Side-chain swaps in a nanobody against a DUF2511 domain-containing protein

The target is a DUF2511 domain-containing protein from Gammaproteobacteria.

Target sequence: MKKWAWLLLACGISQSVLAAPPVTVSRHEMGKDVWAFSREEVMLSCGKEGALFAINPGTLAQYPLNEIGTQQMNNKQVNASPIAVIVDKRRSQHDVQRFMDLLIARAQTLCE

Starting nanobody, numbered sequentially rather than by an antibody scheme: QVQLVESGGGLAQAGGSLRLSCAASGRTFNIAIMAWFRQPPGKEREFVAAGEVRSDTTYYADSVKGRFTISRDNAKNTVYLQMNSLKPEDTAVYYCAAYVYAYSRGSDNNIYWGQGTQVTVSS

Predicted starting complex, target first:
Amino acid sequence: MKKWAWLLLACGISQSVLAAPPVTVSRHEMGKDVWAFSREEVMLSCGKEGALFAINPGTLAQYPLNEIGTQQMNNKQVNASPIAVIVDKRRSQHDVQRFMDLLIARAQTLCE
Amino acid sequence: QVQLVESGGGLAQAGGSLRLSCAASGRTFNIAIMAWFRQPPGKEREFVAAGEVRSDTTYYADSVKGRFTISRDNAKNTVYLQMNSLKPEDTAVYYCAAYVYAYSRGSDNNIYWGQGTQVTVSS
């Protein structure tokens, strides 16, 4: 007569909420009529508390895309420079805002 | 928590070659970019080369294009800088750097630096 109870395997499930890896976006991919940076490409990342950044992968310079990232820059929590440094100054304010809205929406998918 | 350790520095003659290595350890899954910077004597740290971890894309400073090559061995979590046709102007402390993206909401995005390896190129 078997008296052994079912052994429950204790599975230690390691839970991490992972940001997705950074992605590269470019003038070619998004279209020259939309693109408002002076560079041809940047990487997008999501950081602490949903801060969004554009990164120049050739210098490791980073630039905040949203208010959270800007506050982290201002508080010296991250080493970053204002986004205006890489904005093409020949673009209208309306075109820059449209581009930034699209870019932010794209970058927010990395925070999931 | 990424640790970077450079090696391979030393003395070279002008026109010679050196190969630098940078071994990464710790939470290396989150590295998106590996790069080399250098600090010449009495100057600020300057960019040399970078590579994206998840693509073949590489970047070089104009002063090293055609002479230096960045490469990566994913199995060893190691990035290399092959330096050919060395010049006295290449004399510097060379630093490995890694851009690490946030793994969770509680983590800061960071650039991690190695301690550096000296390269000296004599005439």

All structures and binding changes here come from a model's prediction of each variant's interface, not from measurement.

With the starting nanobody as the reference, what do the swaps Arg54→Met and Asp108→Ile do? Arg54, in CDR2, rests on target Pro21. Asp108, in CDR3, forms a salt bridge with target Lys48 and a hydrogen bond with Gln77.

Result: The modelled interface holds about level, and the reference stays. Met54 still meets Pro21, while Ile108 lies against target Lys48 and Val78. The salt bridge seems dispensable, although new packing could be offsetting its loss.

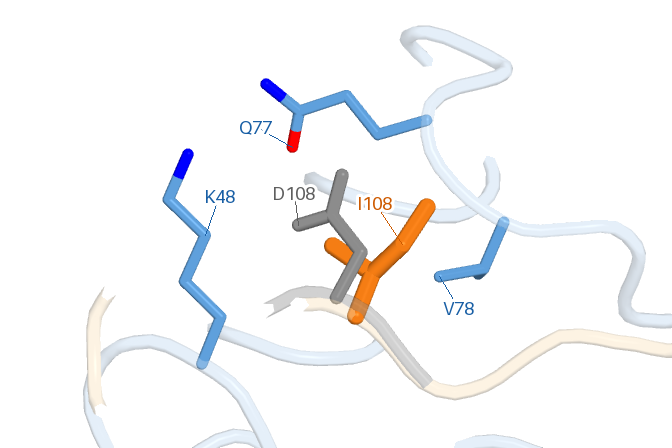
Asp108→Ile beside target Lys48, Gln77 and Val78, with the old side chain gray, the new one orange and target residues blue. Dashes in these pictures mark polar contacts in a single prediction; the text counts only contacts that most of the models share.

What about Tyr101→Trp with Asp108→Ser? In CDR3, Tyr101 lies along target Ala20, Pro21 and Pro22, and Asp108 has its links to Lys48 and Gln77.

Result: The calculation favors this mutant, which becomes the reference. Trp101 covers both prolines, Ser108 only grazes the target, and binder Glu52 gains a hydrogen bond to target Thr24. Proline rings stack well on aromatic faces, so the broader indole may help, but the swaps are not tested separately.

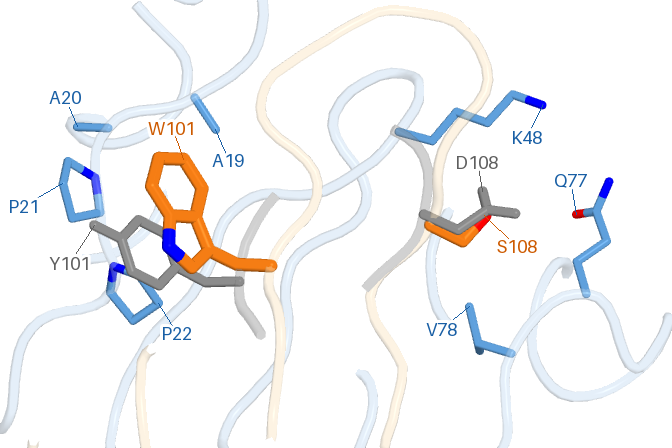
Tyr101→Trp and Asp108→Ser with target Ala19 to Pro22, Lys48, Gln77 and Val78.

How do Tyr59→Phe, Tyr99→Arg and Arg105→Phe fare together? Tyr59 in CDR2 touches target Glu41 and Pro57. In CDR3, Tyr99 hydrogen-bonds to target Ser45 and Gln62 and leans on Ile55, while Arg105 has no lasting contact.

Result: The modelled interface deteriorates sharply, leaving no reliable placement, and the mutant is dropped. A plausible cause is that flexible, charged arginine cannot reproduce Tyr99's combination of ring packing and hydrogen bonding, though the other swaps may contribute.

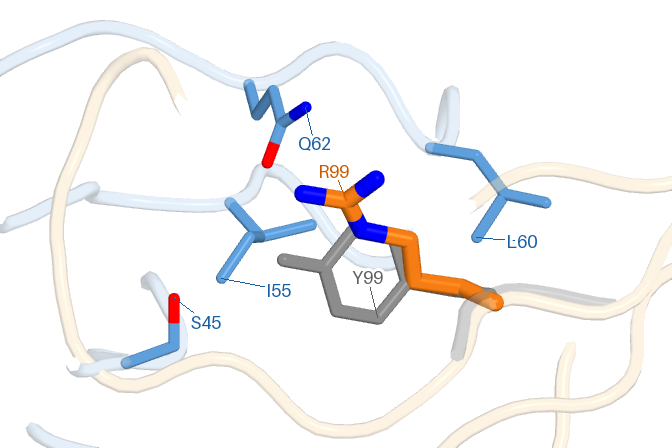
Tyr99→Arg, overlaid on the reference pose, with target Ser45, Ile55, Leu60 and Gln62.

Does a single carbon matter? Ile111→Val shortens a CDR3 side chain that sits against target Leu60.

Result: The swap is predicted to stabilize the complex and is kept. Val111 touches the same leucine, so the contacts do not explain the gain.

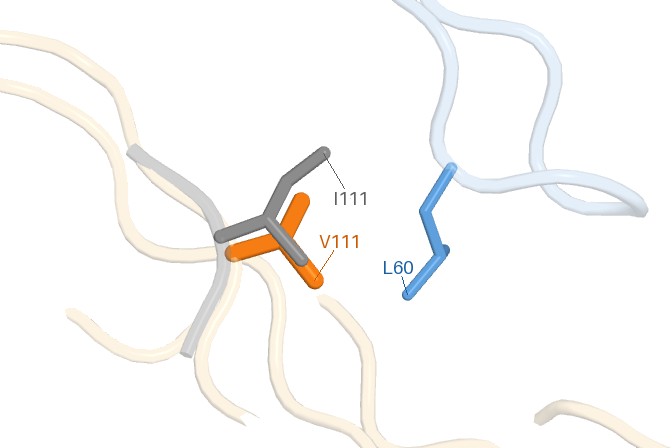
Ile111→Val beside target Leu60.

What follows from Arg54→Trp and Ala102→Gln? In the current reference, Arg54 contacts target Pro21, and Ala102 in CDR3 sits against target Gly47.

Result: The pair is strongly disfavored by the calculation and set aside. No dependable arrangement of the complex emerges. Either the bulky indole or the longer, polar glutamine may be hard to accommodate.

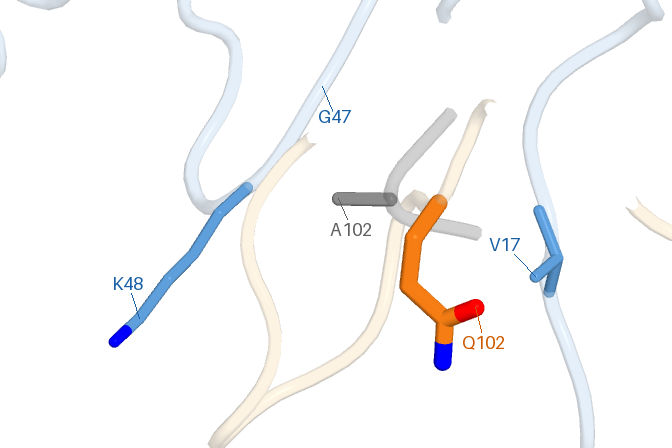
Ala102→Gln near target Val17, Gly47 and Lys48.

And if the swaps are Arg54→Phe and Arg105→Gln? Arg54 again starts on target Pro21, while Arg105 just brushes target Val17 and Lys48.

Result: The modelled interface improves, giving a new reference, even though binder Asn109 loses its hydrogen bond to target Ser45. Phe54 rests on Pro21, and Gln105 hardly reaches Lys48. A phenyl ring may suit the proline better, and removing a positive charge near the lysine could also help.

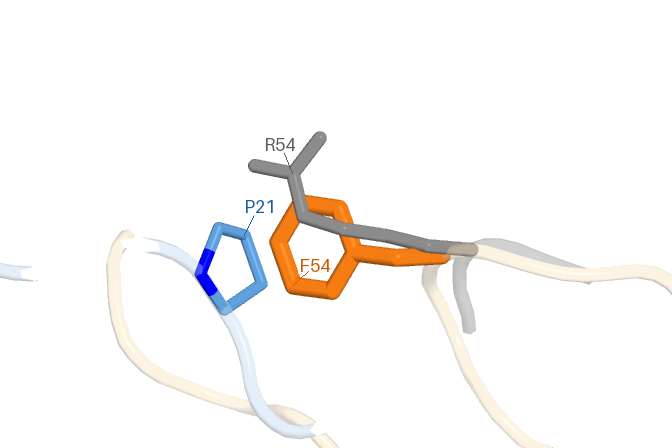
Arg54→Phe beside target Pro21.

What happens with Glu52→Asn, Tyr59→Trp and Ala97→Pro? Glu52 in CDR2 hydrogen-bonds to target Thr24 and touches Met43. Tyr59 lies on target Glu41 and Pro57, and Ala97, at the base of CDR3, scarcely meets target Leu60.

Result: The mutant is favored by the calculation, and all three swaps carry forward. Asn52 keeps the glutamate's contacts. Trp59 adds a hydrogen bond to Glu41 and reaches Met43, Pro97 settles against Leu60, and binder Phe54 extends to target Pro22. Fuller nonpolar packing and the indole's hydrogen bond are likely contributors, but no swap can take sole credit.

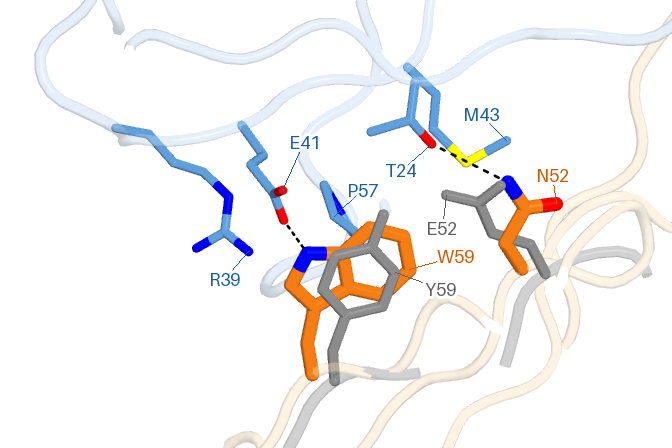
Tyr59→Trp and Glu52→Asn with target Thr24, Arg39, Glu41, Met43 and Pro57.

What does a negative charge do at the edge of the interface? Ser107→Asp changes a CDR3 residue that only skims target Gln77.

Result: The modelled interface is essentially unchanged, so Ser107 remains. Aspartate makes the same faint contact, which suggests that its charge finds no useful partner.

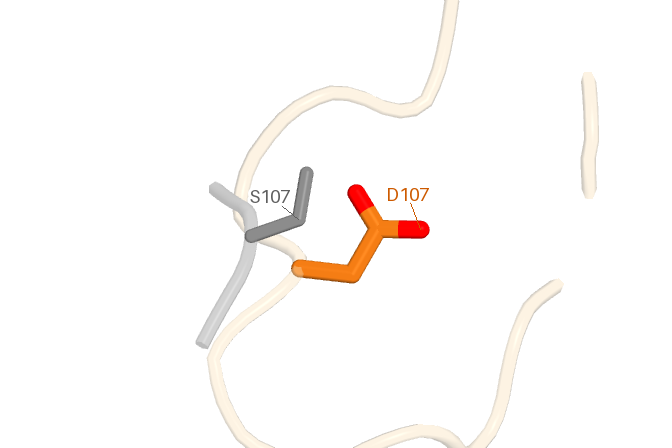
Ser107→Asp, with no target residue near enough to draw.

How about Ala102→Ile? In this reference, the alanine has no consistent contact with the target.

Result: The calculation favors isoleucine, and it joins the reference. It has no steady contact either, but the hydrogen bond to target Gln62 from binder Asn110 gives way to one from Tyr103. The branched side chain may act indirectly, by adjusting the shape of CDR3.

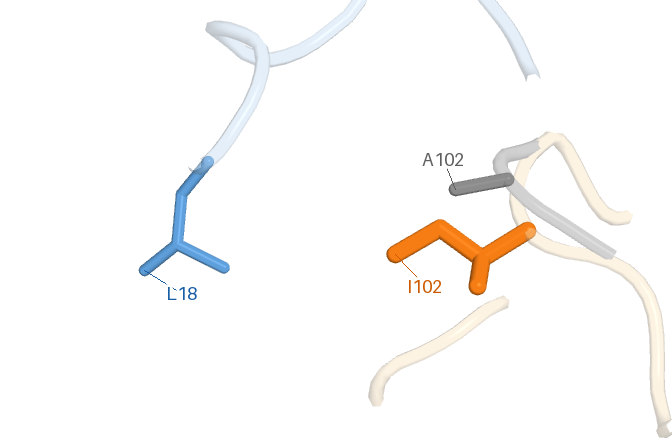
Ala102→Ile near target Leu18.

Where do Pro97→Ile and Trp101→Tyr lead? Pro97 presses on target Leu60, and Trp101 now spans target Ala19 through Pro22.

Result: They are predicted to destabilize the complex greatly, and neither is kept. The model cannot place the nanobody with confidence. Losing proline's backbone restraint, tryptophan's broad face, or both could be responsible.

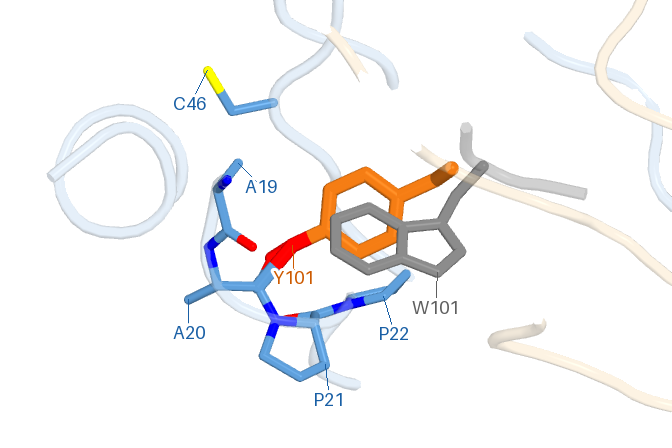
Trp101→Tyr with target Ala19 to Pro22 and Cys46.

What if each residue stays in its chemical family, with Asn52→Gln and Trp101→Phe? Asn52 engages target Thr24 and Met43, and Trp101 covers the target's alanine and proline stretch.

Result: The modelled interface deteriorates markedly, and the reference stands. Gln52 preserves its contacts, but Phe101 reaches only the prolines. Binder Ala35, Phe54 and Trp59 also lose packing against target Leu60, Pro22 and Glu41, respectively. The smaller ring or the longer amide may shift how the whole nanobody sits.

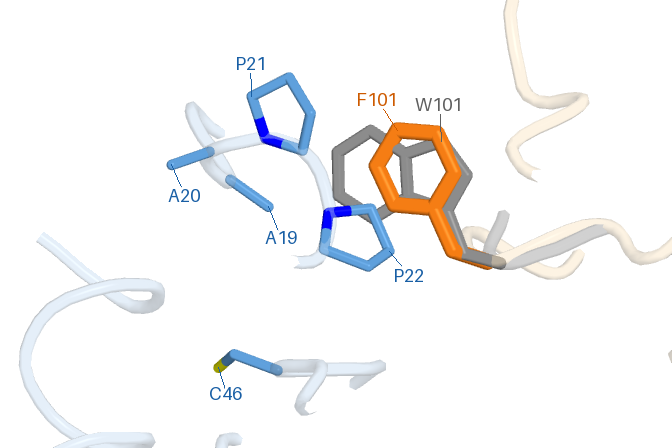
Trp101→Phe with target Ala19 to Pro22 and Cys46.

How does the complex respond to Trp59→Ser, Trp101→Lys and Asn110→Thr? Trp59 contacts target Glu41, Met43 and Pro57, and Trp101 lies over Ala19 to Pro22. Asn110 in CDR3 lightly touches target Leu60, Gln62 and Asn79.

Result: Heavily disfavored by the calculation, this mutant has no trustworthy pose and is discarded. Neither a small hydroxyl nor a charged chain offers an indole's flat surface, so lost packing is a reasonable guess.

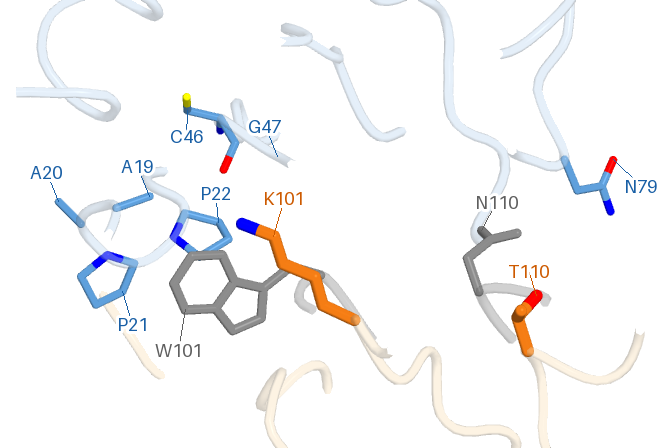
Trp101→Lys and Asn110→Thr, overlaid on the reference pose, with target Ala19 to Pro22, Cys46, Gly47 and Asn79.

What would you expect from Asn52→Tyr with Ser107→Gly? Asn52 hydrogen-bonds to target Thr24 and rests on Met43, while Ser107 grazes target Gln77.

Result: A large destabilization is predicted, with no convincing binding geometry, and the reference is retained. Tyrosine may be too large for the space by Thr24 and Met43, and glycine may loosen CDR3.

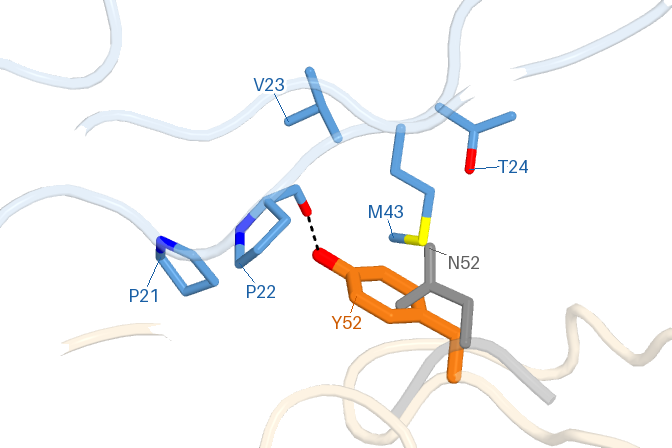
Asn52→Tyr with target Pro21 to Thr24 and Met43.

What comes of Thr57→Ser, Trp101→Tyr and Asn110→Ser? Thr57 in CDR2 just reaches target Thr24, Trp101 spans target Ala19 to Pro22, and Asn110 brushes target Leu60, Gln62 and Asn79.

Result: The modelled interface deteriorates severely, and the swaps are left behind. Ser57 stays marginal, Ser110 has no stable contact, and Tyr101 meets the prolines but neither alanine. Binder Tyr103 loses its bond to Gln62, and Ser108 its packing on target Gln77. Reduced coverage at position 101 is again a suspect, though it is not isolated.

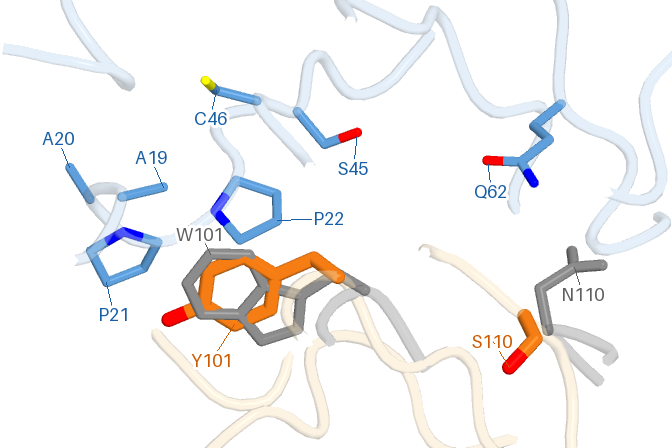
Trp101→Tyr and Asn110→Ser with target Ala19 to Pro22, Ser45, Cys46 and Gln62.

What does another aromatic ring near the prolines do? Ala32→Phe enlarges a CDR1 residue that touches target Pro22.

Result: The calculation strongly disfavors it and finds no reliable pose, so Ala32 stays. The likely reading is that this spot has room for a methyl group but not for a ring.

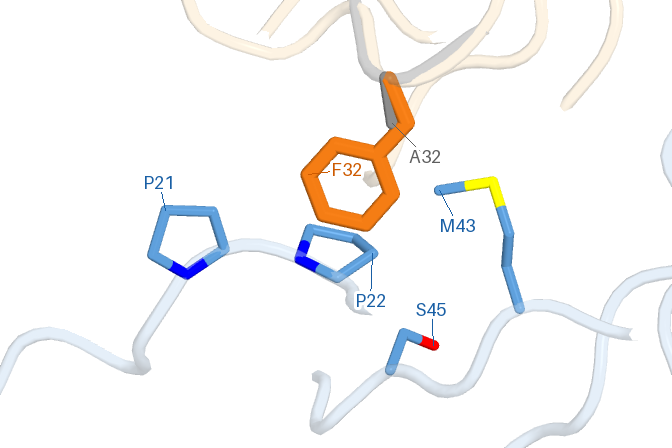
Ala32→Phe, overlaid on the reference pose, with target Pro21, Pro22, Met43 and Ser45.

What is the effect of removing a hydroxyl with Tyr103→Phe? This CDR3 tyrosine hydrogen-bonds to target Gln62 and lies against Val78.

Result: The swap is predicted to destabilize the complex and is not adopted. Phe103 keeps the Val78 contact but cannot make the hydrogen bond, which points to a useful role for the hydroxyl.

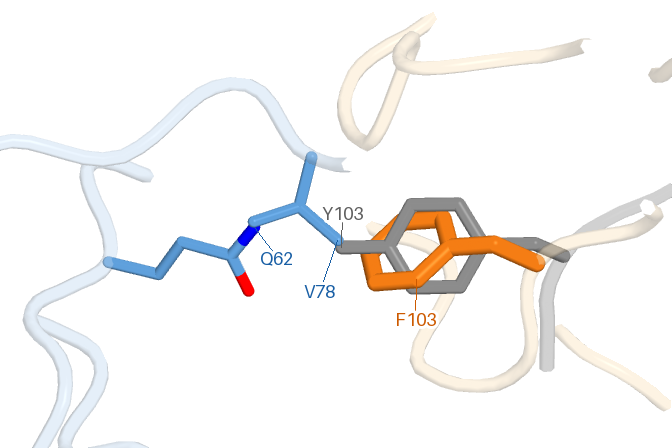
Tyr103→Phe with target Gln62 and Val78.

The best design overall carries Glu52→Asn, Arg54→Phe, Tyr59→Trp, Ala97→Pro, Tyr101→Trp, Ala102→Ile, Arg105→Gln, Asp108→Ser and Ile111→Val. Its interface is confidently modelled and is predicted to be far better than the starting one.

Final sequence: QVQLVESGGGLAQAGGSLRLSCAASGRTFNIAIMAWFRQPPGKEREFVAAGNVFSDTTWYADSVKGRFTISRDNAKNTVYLQMNSLKPEDTAVYYCPAYVWIYSQGSSNNVYWGQGTQVTVSS

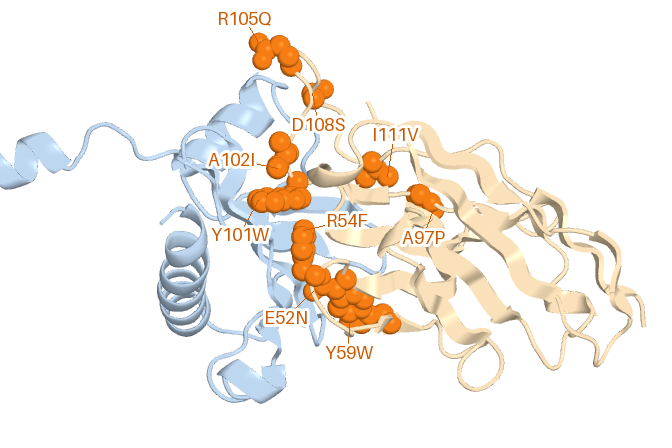
The whole final complex, with the target pale blue, the nanobody pale orange and side chains that differ from the start as orange spheres.

What, then, does this target want from a binder? The predictions favor aromatic faces on its loop from Ala19 to Pro22, supplied by binder Trp101 and Phe54, with a small alanine at position 32. Around target Leu60 they favor a nonpolar cluster of binder Ile33, Ala35, Phe37, Pro97 and Val111, with valine preferred to isoleucine at 111.

The favored polar side chains both pack and hydrogen-bond: binder Asn52 bonds to target Thr24, Trp59 to target Glu41, and Tyr99 and Tyr103 to target Gln62. Binder Ser108 pairs its backbone with that of target Asn79, with no apparent need for a salt bridge, and Ile102 is favored without steady contact.

The calculation argues most directly against bulk at binder position 32 and against removing the Tyr103 hydroxyl. On the less certain evidence of combined swaps, it also disfavors replacing Trp101 with anything smaller, enlarging Asn52, shrinking Trp59 or putting arginine in place of Tyr99.